# Mutating a nanobody against ribosomal protein uL24

A threonine on one strand of ribosomal protein uL24 offered a binder two kinds of contact: a side chain to pack against and a backbone to hydrogen bond with. The target here was this large ribosomal subunit protein, from the Terrabacteria group, and the binder was a 119-residue nanobody. All structures, and all verdicts on whether a mutation helped, hurt or preserved binding, were computed rather than measured.

Target sequence: MKKKPVAVAPKMTIRTGDSVVVLSGKYKDRKTPRKVISVLRDKGKVIVEGVNVVKDMPKKTQGGADQGITEKTMPIDASNLMLVDSKGVPSRVRLVKGEDGKRTRVSVKSGETITVSEK

Starting nanobody: QVQLVESGGGLVQAGGSLRLSCAASGITSSIIDRGWYRQAPGKERELVAGINLDDGGTYYADSVKGRFTISRDNAKNTVYLQMNSLKPEDTAVYYCAALVYGSPYIYYWGQGTQVTVSS

This is the structural model for those sequences.
Amino acid sequence: MKKKPVAVAPKMTIRTGDSVVVLSGKYKDRKTPRKVISVLRDKGKVIVEGVNVVKDMPKKTQGGADQGITEKTMPIDASNLMLVDSKGVPSRVRLVKGEDGKRTRVSVKSGETITVSEK
Amino acid sequence: QVQLVESGGGLVQAGGSLRLSCAASGITSSIIDRGWYRQAPGKERELVAGINLDDGGTYYADSVKGRFTISRDNAKNTVYLQMNSLKPEDTAVYYCAALVYGSPYIYYWGQGTQVTVSS
């Protein structure tokens, strides 16, 4: 077997703006890609749009001003997520050093480069 | 607490443009992400665009990529949503959101601004 690519755990390769699917837990849904809002690299956790979000009813507080609607959210462990490529295929990724010296993320399953969509 | 004030909504013909603004005030030093969401009648609130303030990463819903641009003015604690090539299906109430670091993390929401795109 030739040199194996080094598989990197999703929590180390996930970036803000990536699309991911949830593999386990209450929000498990491998068919619904969701955007990554924030990556907590030191904790190995990710804040994902619509995951672990609970509406918080306005309550009377001391002071009482500007009680707009709030929602609580908790990060999810990156091991519960899988990156989604541009074709919508969930896959683990490997890091490949490109011609410009920058590391790129390549889908193990499809071989496609995974980039963060920007305008 | 964080207070968010949206402005810039209105009625516009299809193909037109609008620029939404969202000013943040209060305890803003713990905001880690700013975003725009929208909700059409009878539909769930959906992500439109966002920007992570820690790494500057931007993200967009697929339905708006290439037409909408999120930007920020840190001196004014303000984010903008430039909406170009508007379509009738963009008609919705647009909400800005701020995600605040904590345990748990908390989303704060504005009151919303109506955007109506006539055919």

Numbering runs sequentially along each chain and follows no antibody scheme. Initially, the binder's CDR3 lay along the target strand from Thr70 to that threonine, Thr73, while CDR2 met the target's Thr16, Gly17, Ile37 and Ser38. Each mutant was built on, and compared with, the current lead, meaning the best design so far.

## p.Tyr59Val

Were the starting binder to take on p.Tyr59Val, the predicted result would be weaker binding. In CDR2, Tyr59 had packed on the target's Thr16, Gly17 and Ile37, whereas valine traded Ile37 for Lys35. The binder's Asp62 gained a salt bridge to Lys35, but its Asn52 lost a hydrogen bond to the Ile37 backbone, which may have mattered more.

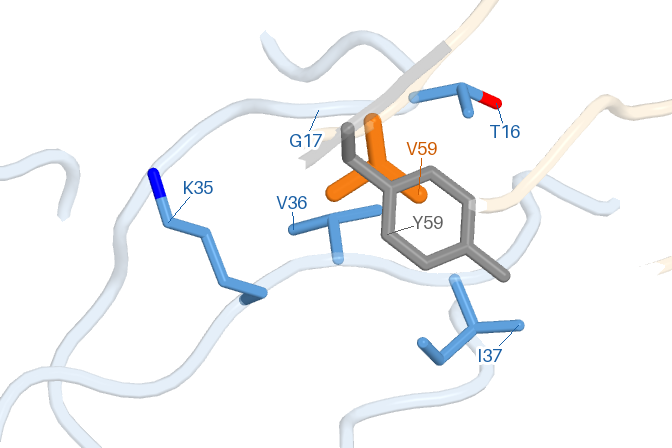
The p.Tyr59Val mutation near target Thr16, Gly17, Lys35 and Ile37, with the old side chain gray, the new one orange and target residues blue. Dashes in these pictures mark polar contacts in a single prediction; the description keeps to bonds found in a majority of the models.

## p.Asp33Val/p.Thr58Lys

It seemed that p.Asp33Val/p.Thr58Lys favored predicted binding, and the pair joined the current lead. Val33 in CDR1 only grazed the target's Ile37, where aspartate had packed, and Lys58 in CDR2 only brushed Glu118 and nearby residues, much as threonine had. Removing a charge beside hydrophobic Ile37, or adding a positive one near Glu118, could have helped, but neither mutation was tested alone.

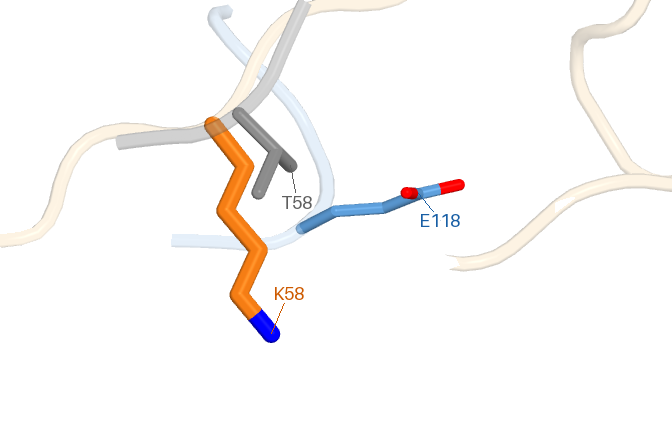
The p.Thr58Lys mutation beside target Glu118.

## p.Leu99Asn

Following p.Leu99Asn, the binder was predicted to bind far more weakly. Leu99 in CDR3 had packed against the target's Ile47 and Thr73, and the mutant had no reliable pose. A polar amide was probably a poor substitute for leucine on this largely nonpolar surface.

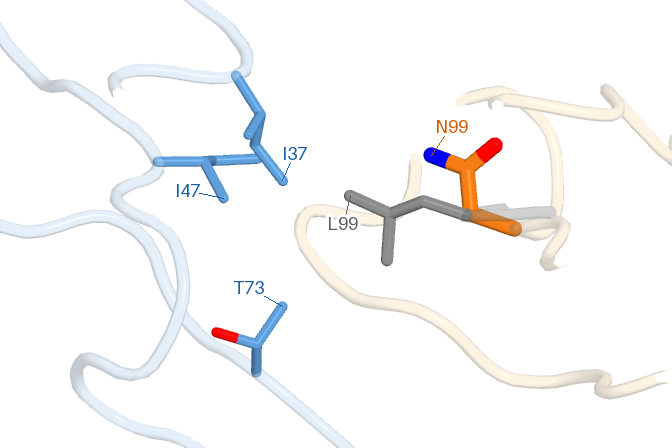
The p.Leu99Asn mutation, overlaid on the lead's pose, with target Ile37, Ile47 and Thr73.

## p.Asn52His/p.Asp55Thr

Adopting p.Asn52His/p.Asp55Thr would, by prediction, bring a large loss of binding. In CDR2, His52 kept asparagine's hydrogen bond to the target's Ser38 and packed on Thr16, but dropped the bond to the Ile37 backbone. Thr55 lost aspartate's hydrogen bond to Thr16. Either loss could have been responsible.

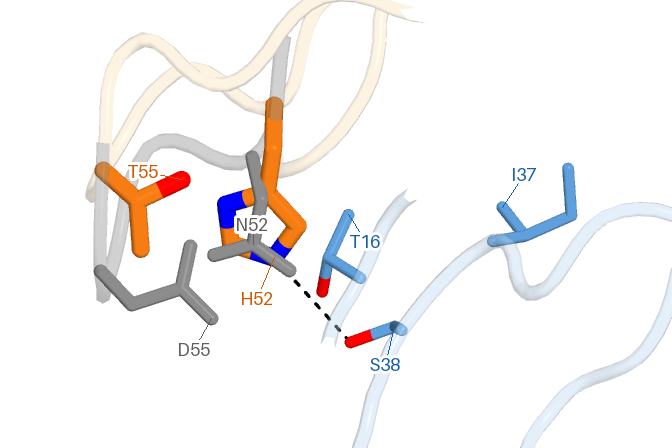
The p.Asn52His/p.Asp55Thr mutations with target Thr16, Ile37 and Ser38.

## p.Tyr105Asp/p.Ile106Val

In the current lead, p.Tyr105Asp/p.Ile106Val appeared highly unfavorable to computed binding, and no dependable pose emerged. Tyr105 in CDR3 had packed on the target's Ile47, Thr73 and Pro75 and paired backbones with Thr73, while Ile106 had only skimmed that strand. The lost ring was the likelier cause, though this pair could not establish it.

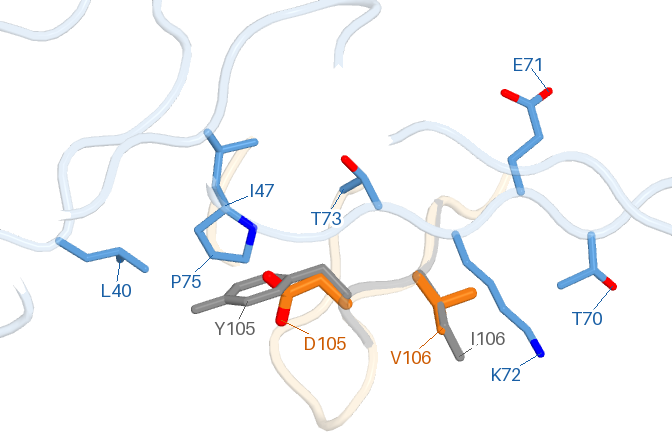
The p.Tyr105Asp/p.Ile106Val mutations, overlaid on the lead's pose, with target Ile47, Thr70 to Thr73 and Pro75.

## p.Asn52Val

After p.Asn52Val, modelled binding was much weaker. Valine packed on the target's Thr16 but had no polar group to replace asparagine's hydrogen bonds with Ser38 and the Ile37 backbone. The binder's Asp55 also let go of Thr16, suggesting that Asn52 helped position the surrounding loop.

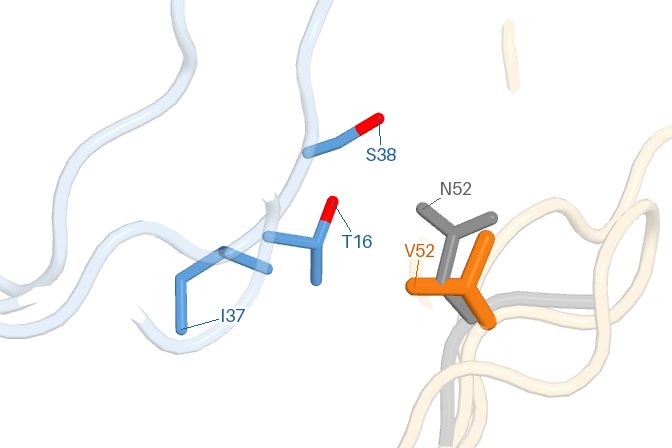
The p.Asn52Val mutation with target Thr16, Ile37 and Ser38.

## p.Asp55Thr

Were the binder to carry p.Asp55Thr alone, the expected result would be a steep drop in binding. Aspartate's hydrogen bond to the target's Thr16 vanished, and threonine found no lasting contact, perhaps because its hydroxyl reached less far than the carboxylate. This mutation could therefore account for the earlier double mutant's decline, leaving the effect of His52 unknown.

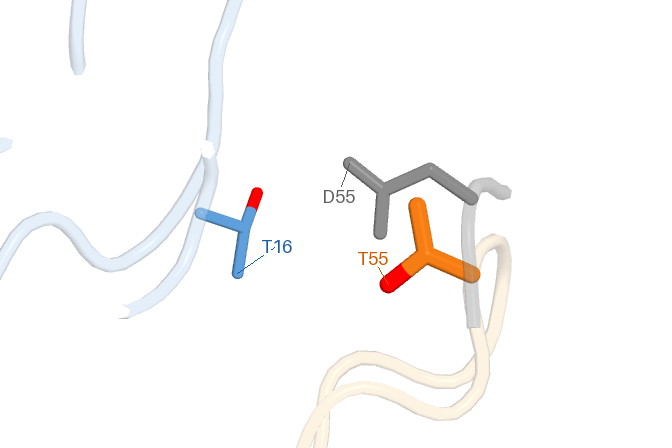
The p.Asp55Thr mutation beside target Thr16.

## p.Tyr105Arg

The p.Tyr105Arg mutation looked very damaging to predicted binding, and the mutant could not be placed with confidence. Arginine is large, but its flexible chain and charged tip probably could not reproduce the ring's packing on the target's Ile47, Thr73 and Pro75.

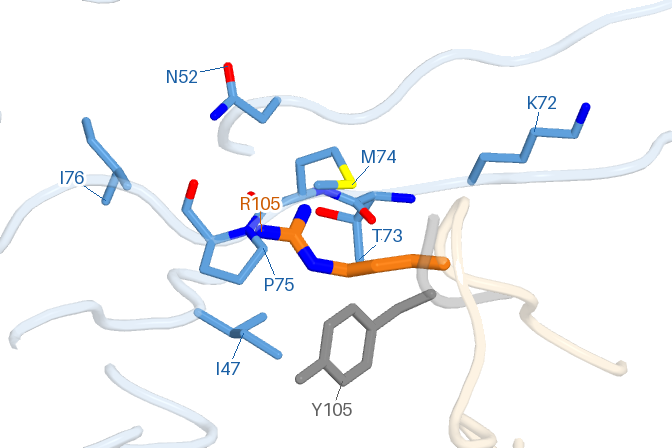
The p.Tyr105Arg mutation, overlaid on the lead's pose, with target Ile47 and Lys72 to Ile76.

## p.Tyr107Arg

Following p.Tyr107Arg, the binder was predicted to bind about as strongly as before, so tyrosine stayed. This CDR3 position kept its backbone hydrogen bond to the target's Glu71, while exchanging packing on Glu71 and Thr73 for salt bridges to Glu49 and Glu71. The binder's Arg45 lost its own bridge to Glu71, so gains and losses may have cancelled.

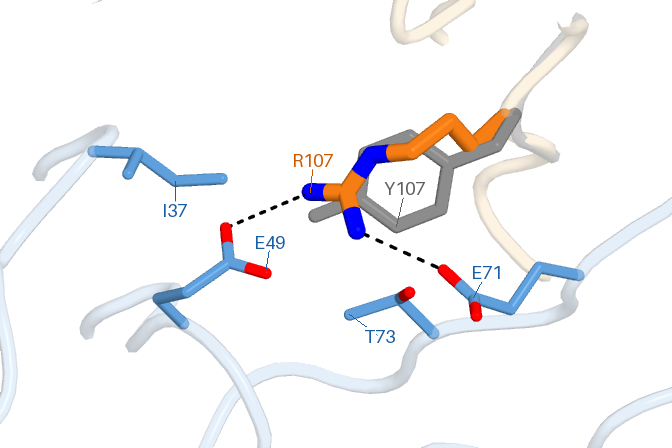
The p.Tyr107Arg mutation with target Glu49, Glu71 and Thr73.

## p.Tyr105Ala/p.Tyr107Gln

If the binder took on p.Tyr105Ala/p.Tyr107Gln, computed binding would fall sharply. The pair removed the rings that had covered the target's Ile47, Glu71, Thr73 and Pro75, and no trustworthy pose remained. Since position 107 had tolerated arginine, Ala105 was the stronger suspect, although glutamine was not tested separately.

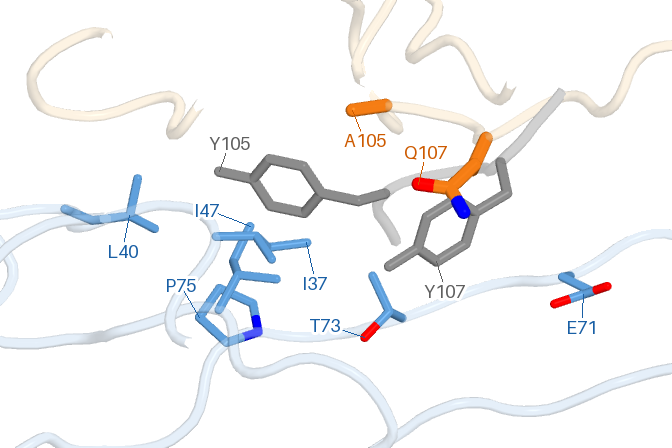
The p.Tyr105Ala/p.Tyr107Gln mutations, overlaid on the lead's pose, with target Ile47, Glu71, Thr73 and Pro75.

## p.Ile32Glu

It seemed that p.Ile32Glu benefited predicted binding, and it was carried into the current lead. Isoleucine in CDR1 had made only glancing contact with the target's Ser38 and Ile47, whereas glutamate hydrogen bonded to Ser38. Giving that hydroxyl a good acceptor plausibly explained the gain, even as the binder's Trp109 lost a hydrogen bond to Glu71.

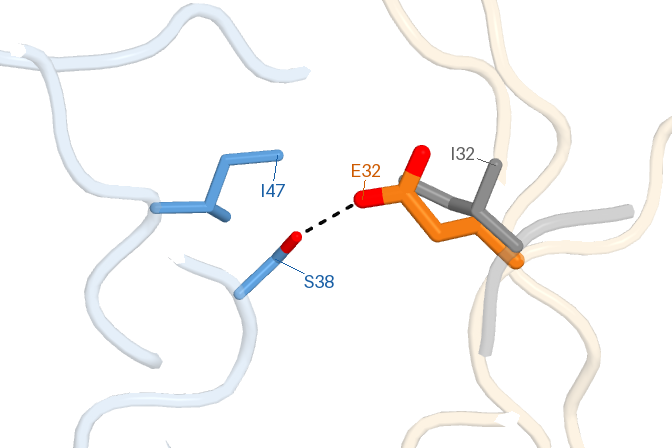
The p.Ile32Glu mutation with target Ser38 and Ile47.

## p.Tyr59Arg/p.Tyr105Val

With p.Tyr59Arg/p.Tyr105Val in place, modelled binding was far weaker, with no credible pose. Tyr59 had been resting on the target's Lys35 and Ile37, and Tyr105 on Leu40, Ile47, Thr73 and Pro75. Arginine may have been repelled by Lys35, and valine may have been too small for its patch, but their effects could not be separated.

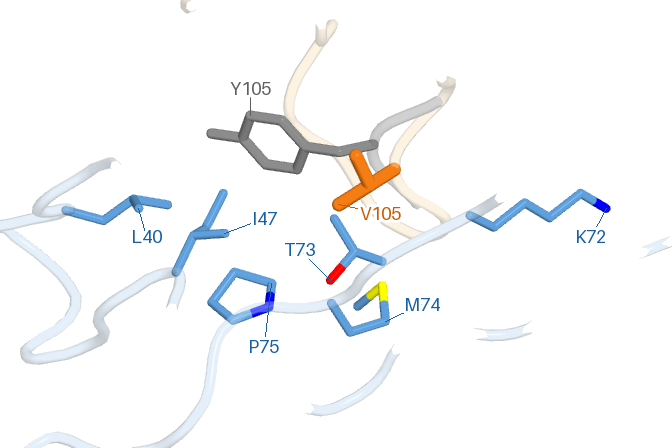
The p.Tyr105Val mutation, overlaid on the lead's pose, with target Leu40, Ile47, Thr73 and Pro75.

## p.Asp55Glu

Were the lead to acquire p.Asp55Glu, the prediction would be a loss of binding. Glutamate kept the hydrogen bond to the target's Thr16 and added a salt bridge to Arg41. Elsewhere, the binder's Asp62 lost its bridge to Lys35 and its Tyr60 left Ser117. The longer side chain may have shifted the binder, though the contacts did not clearly explain the decline.

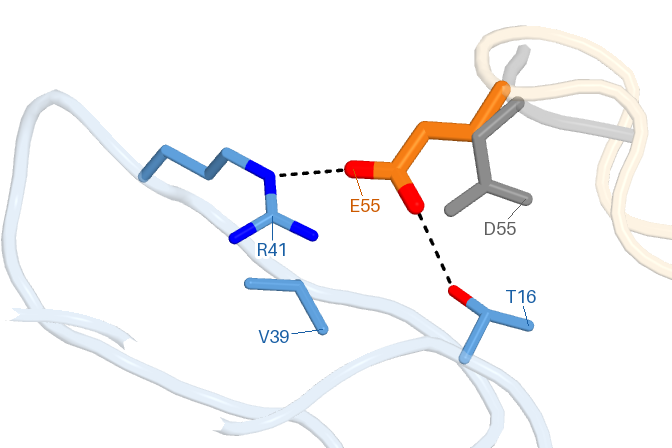
The p.Asp55Glu mutation with target Thr16 and Arg41.

## p.Asp55Thr/p.Tyr59Arg

The p.Asp55Thr/p.Tyr59Arg pair appeared strongly unfavorable to predicted binding, and the pose became uncertain. It removed the carboxylate that had bonded to the target's Thr16 and the ring that had packed on Lys35 and Ile37. Thr55 had already been costly alone, so this said little about Arg59.

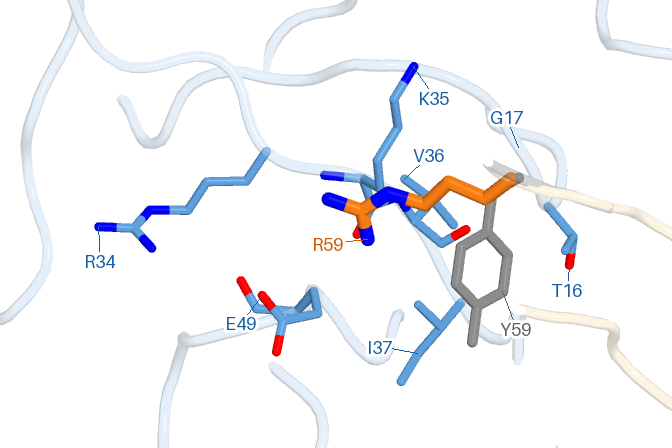
The p.Tyr59Arg mutation, overlaid on the lead's pose, with target Thr16, Gly17, Lys35 and Ile37.

## p.Tyr59Val

Following p.Tyr59Val, this version of the binder was predicted to bind more strongly, and the mutant became the current lead. Valine packed on the target's Gly17 and Lys35, where tyrosine had touched Lys35 and Ile37. The same mutation had hurt the starting design, but this time the binder's Asn52 kept its bond to the Ile37 backbone. With Glu32, Val33 and Lys58 present, the interface apparently accommodated the smaller side chain.

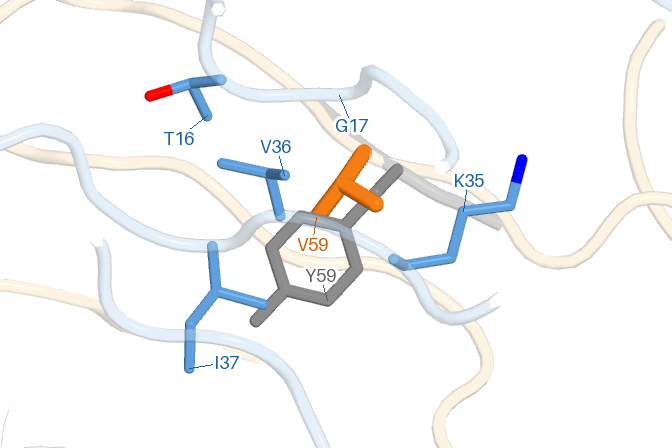
The p.Tyr59Val mutation with target Gly17, Lys35 and Ile37.

## p.Tyr105Asp

Taking on p.Tyr105Asp alone would be expected to cost the binder much of its binding. No reliable pose was found once a short, charged side chain replaced the ring on the target's Ile47, Thr73 and Pro75. This supported the suspicion that Asp105 had been enough to undermine the earlier pairing with Val106.

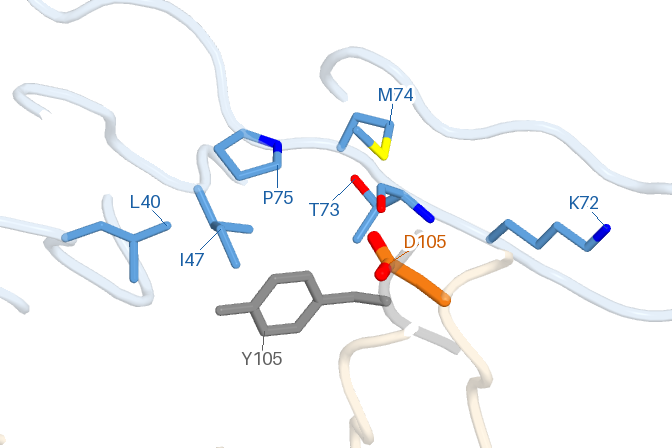
The p.Tyr105Asp mutation, overlaid on the lead's pose, with target Ile47, Thr73 and Pro75.

## p.Asp54Asn

It seemed that p.Asp54Asn mattered little to computed binding, and it was not kept. Unlike neighboring Asp55, this CDR2 residue had no persistent contact with the target in either form, which probably made its charge dispensable.

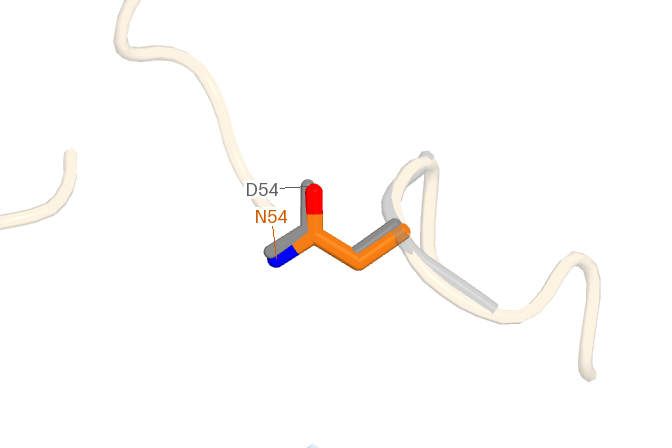
The p.Asp54Asn mutation, with no target residue close enough to draw.

## p.Thr28Ile

After p.Thr28Ile, predicted binding was essentially unchanged, and the lead kept threonine. Neither side chain at this CDR1 position steadily touched the target, so the added hydrophobic surface presumably had nothing to pack against.

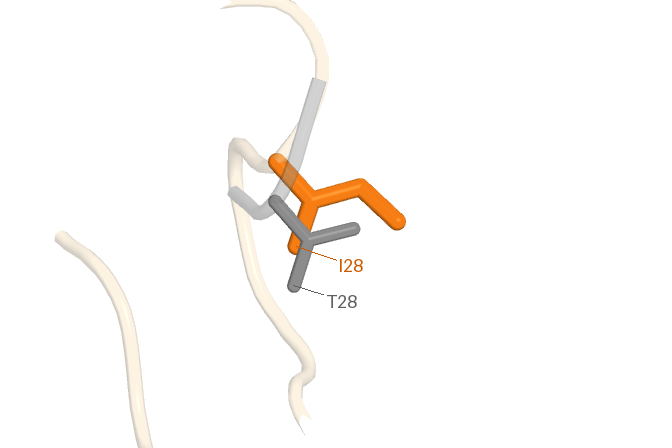
The p.Thr28Ile mutation, with no target residue close enough to draw.

## p.Pro104Asp/p.Ile106Lys

Were the binder given p.Pro104Asp/p.Ile106Lys, the modelled result would be much weaker binding. In CDR3, Pro104 had packed on the target's Lys72 and Met74; aspartate formed a salt bridge to Lys72 but lost Met74. Lys106 packed on Lys72, which isoleucine had only grazed. Losing proline's rigidity or bringing lysines together could have outweighed the new bridge, but neither mutation was isolated.

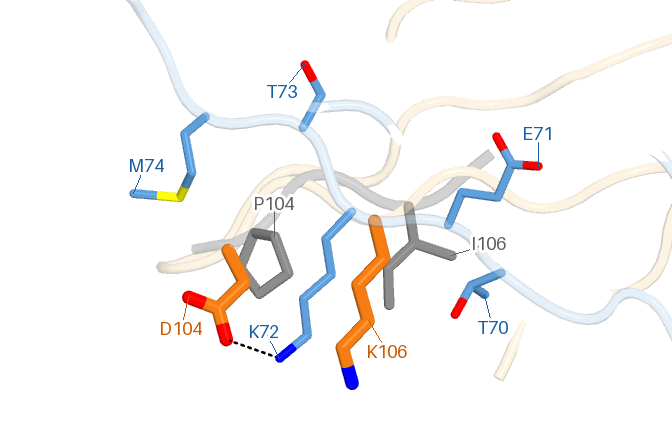
The p.Pro104Asp/p.Ile106Lys mutations with target Thr70 to Met74.

## What uL24 wanted from a binder

The best design carried p.Ile32Glu/p.Asp33Val/p.Thr58Lys/p.Tyr59Val. It was predicted to bind far better than the starting nanobody, with a confidently modelled interface.

Final nanobody: QVQLVESGGGLVQAGGSLRLSCAASGITSSIEVRGWYRQAPGKERELVAGINLDDGGKVYADSVKGRFTISRDNAKNTVYLQMNSLKPEDTAVYYCAALVYGSPYIYYWGQGTQVTVSS

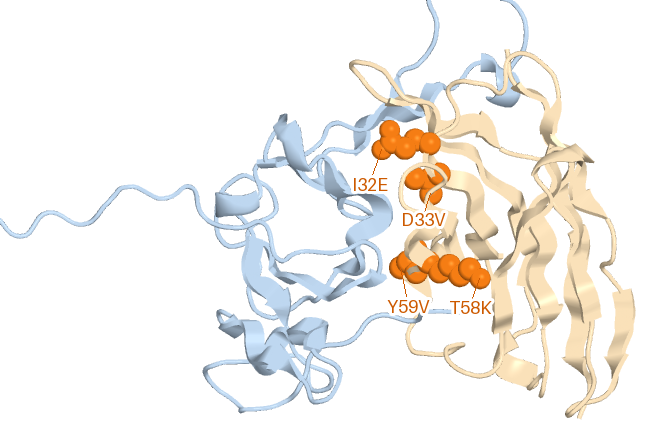
The final complex, with the target pale blue, the binder pale orange and side chains that differ from the start as orange spheres.

The predictions favored a CDR3 that paired backbones with the target's Glu71 and Thr73, with hydrophobic Leu99 and aromatic Tyr105 covering the patch formed by Ile47, Thr73 and Pro75. Binder position 107, near the target's glutamates, accepted either tyrosine or arginine.

Around the target's Thr16, Ile37 and Ser38, the predictions favored hydrogen-bonding side chains of the right reach: the binder's Glu32, Asn52 and Asp55. Val33 and Lys58 were supported only as a pair, and Val59 only once those and Glu32 were present.

The changes to avoid, by these predictions, were asparagine at binder position 99, small or charged residues at 105, valine at 52, threonine or glutamate at 55, and the Asp104/Lys106 pair. New salt bridges alone were no guarantee of better predicted binding, and the mutations at positions 28 and 54, away from the target, offered no gain.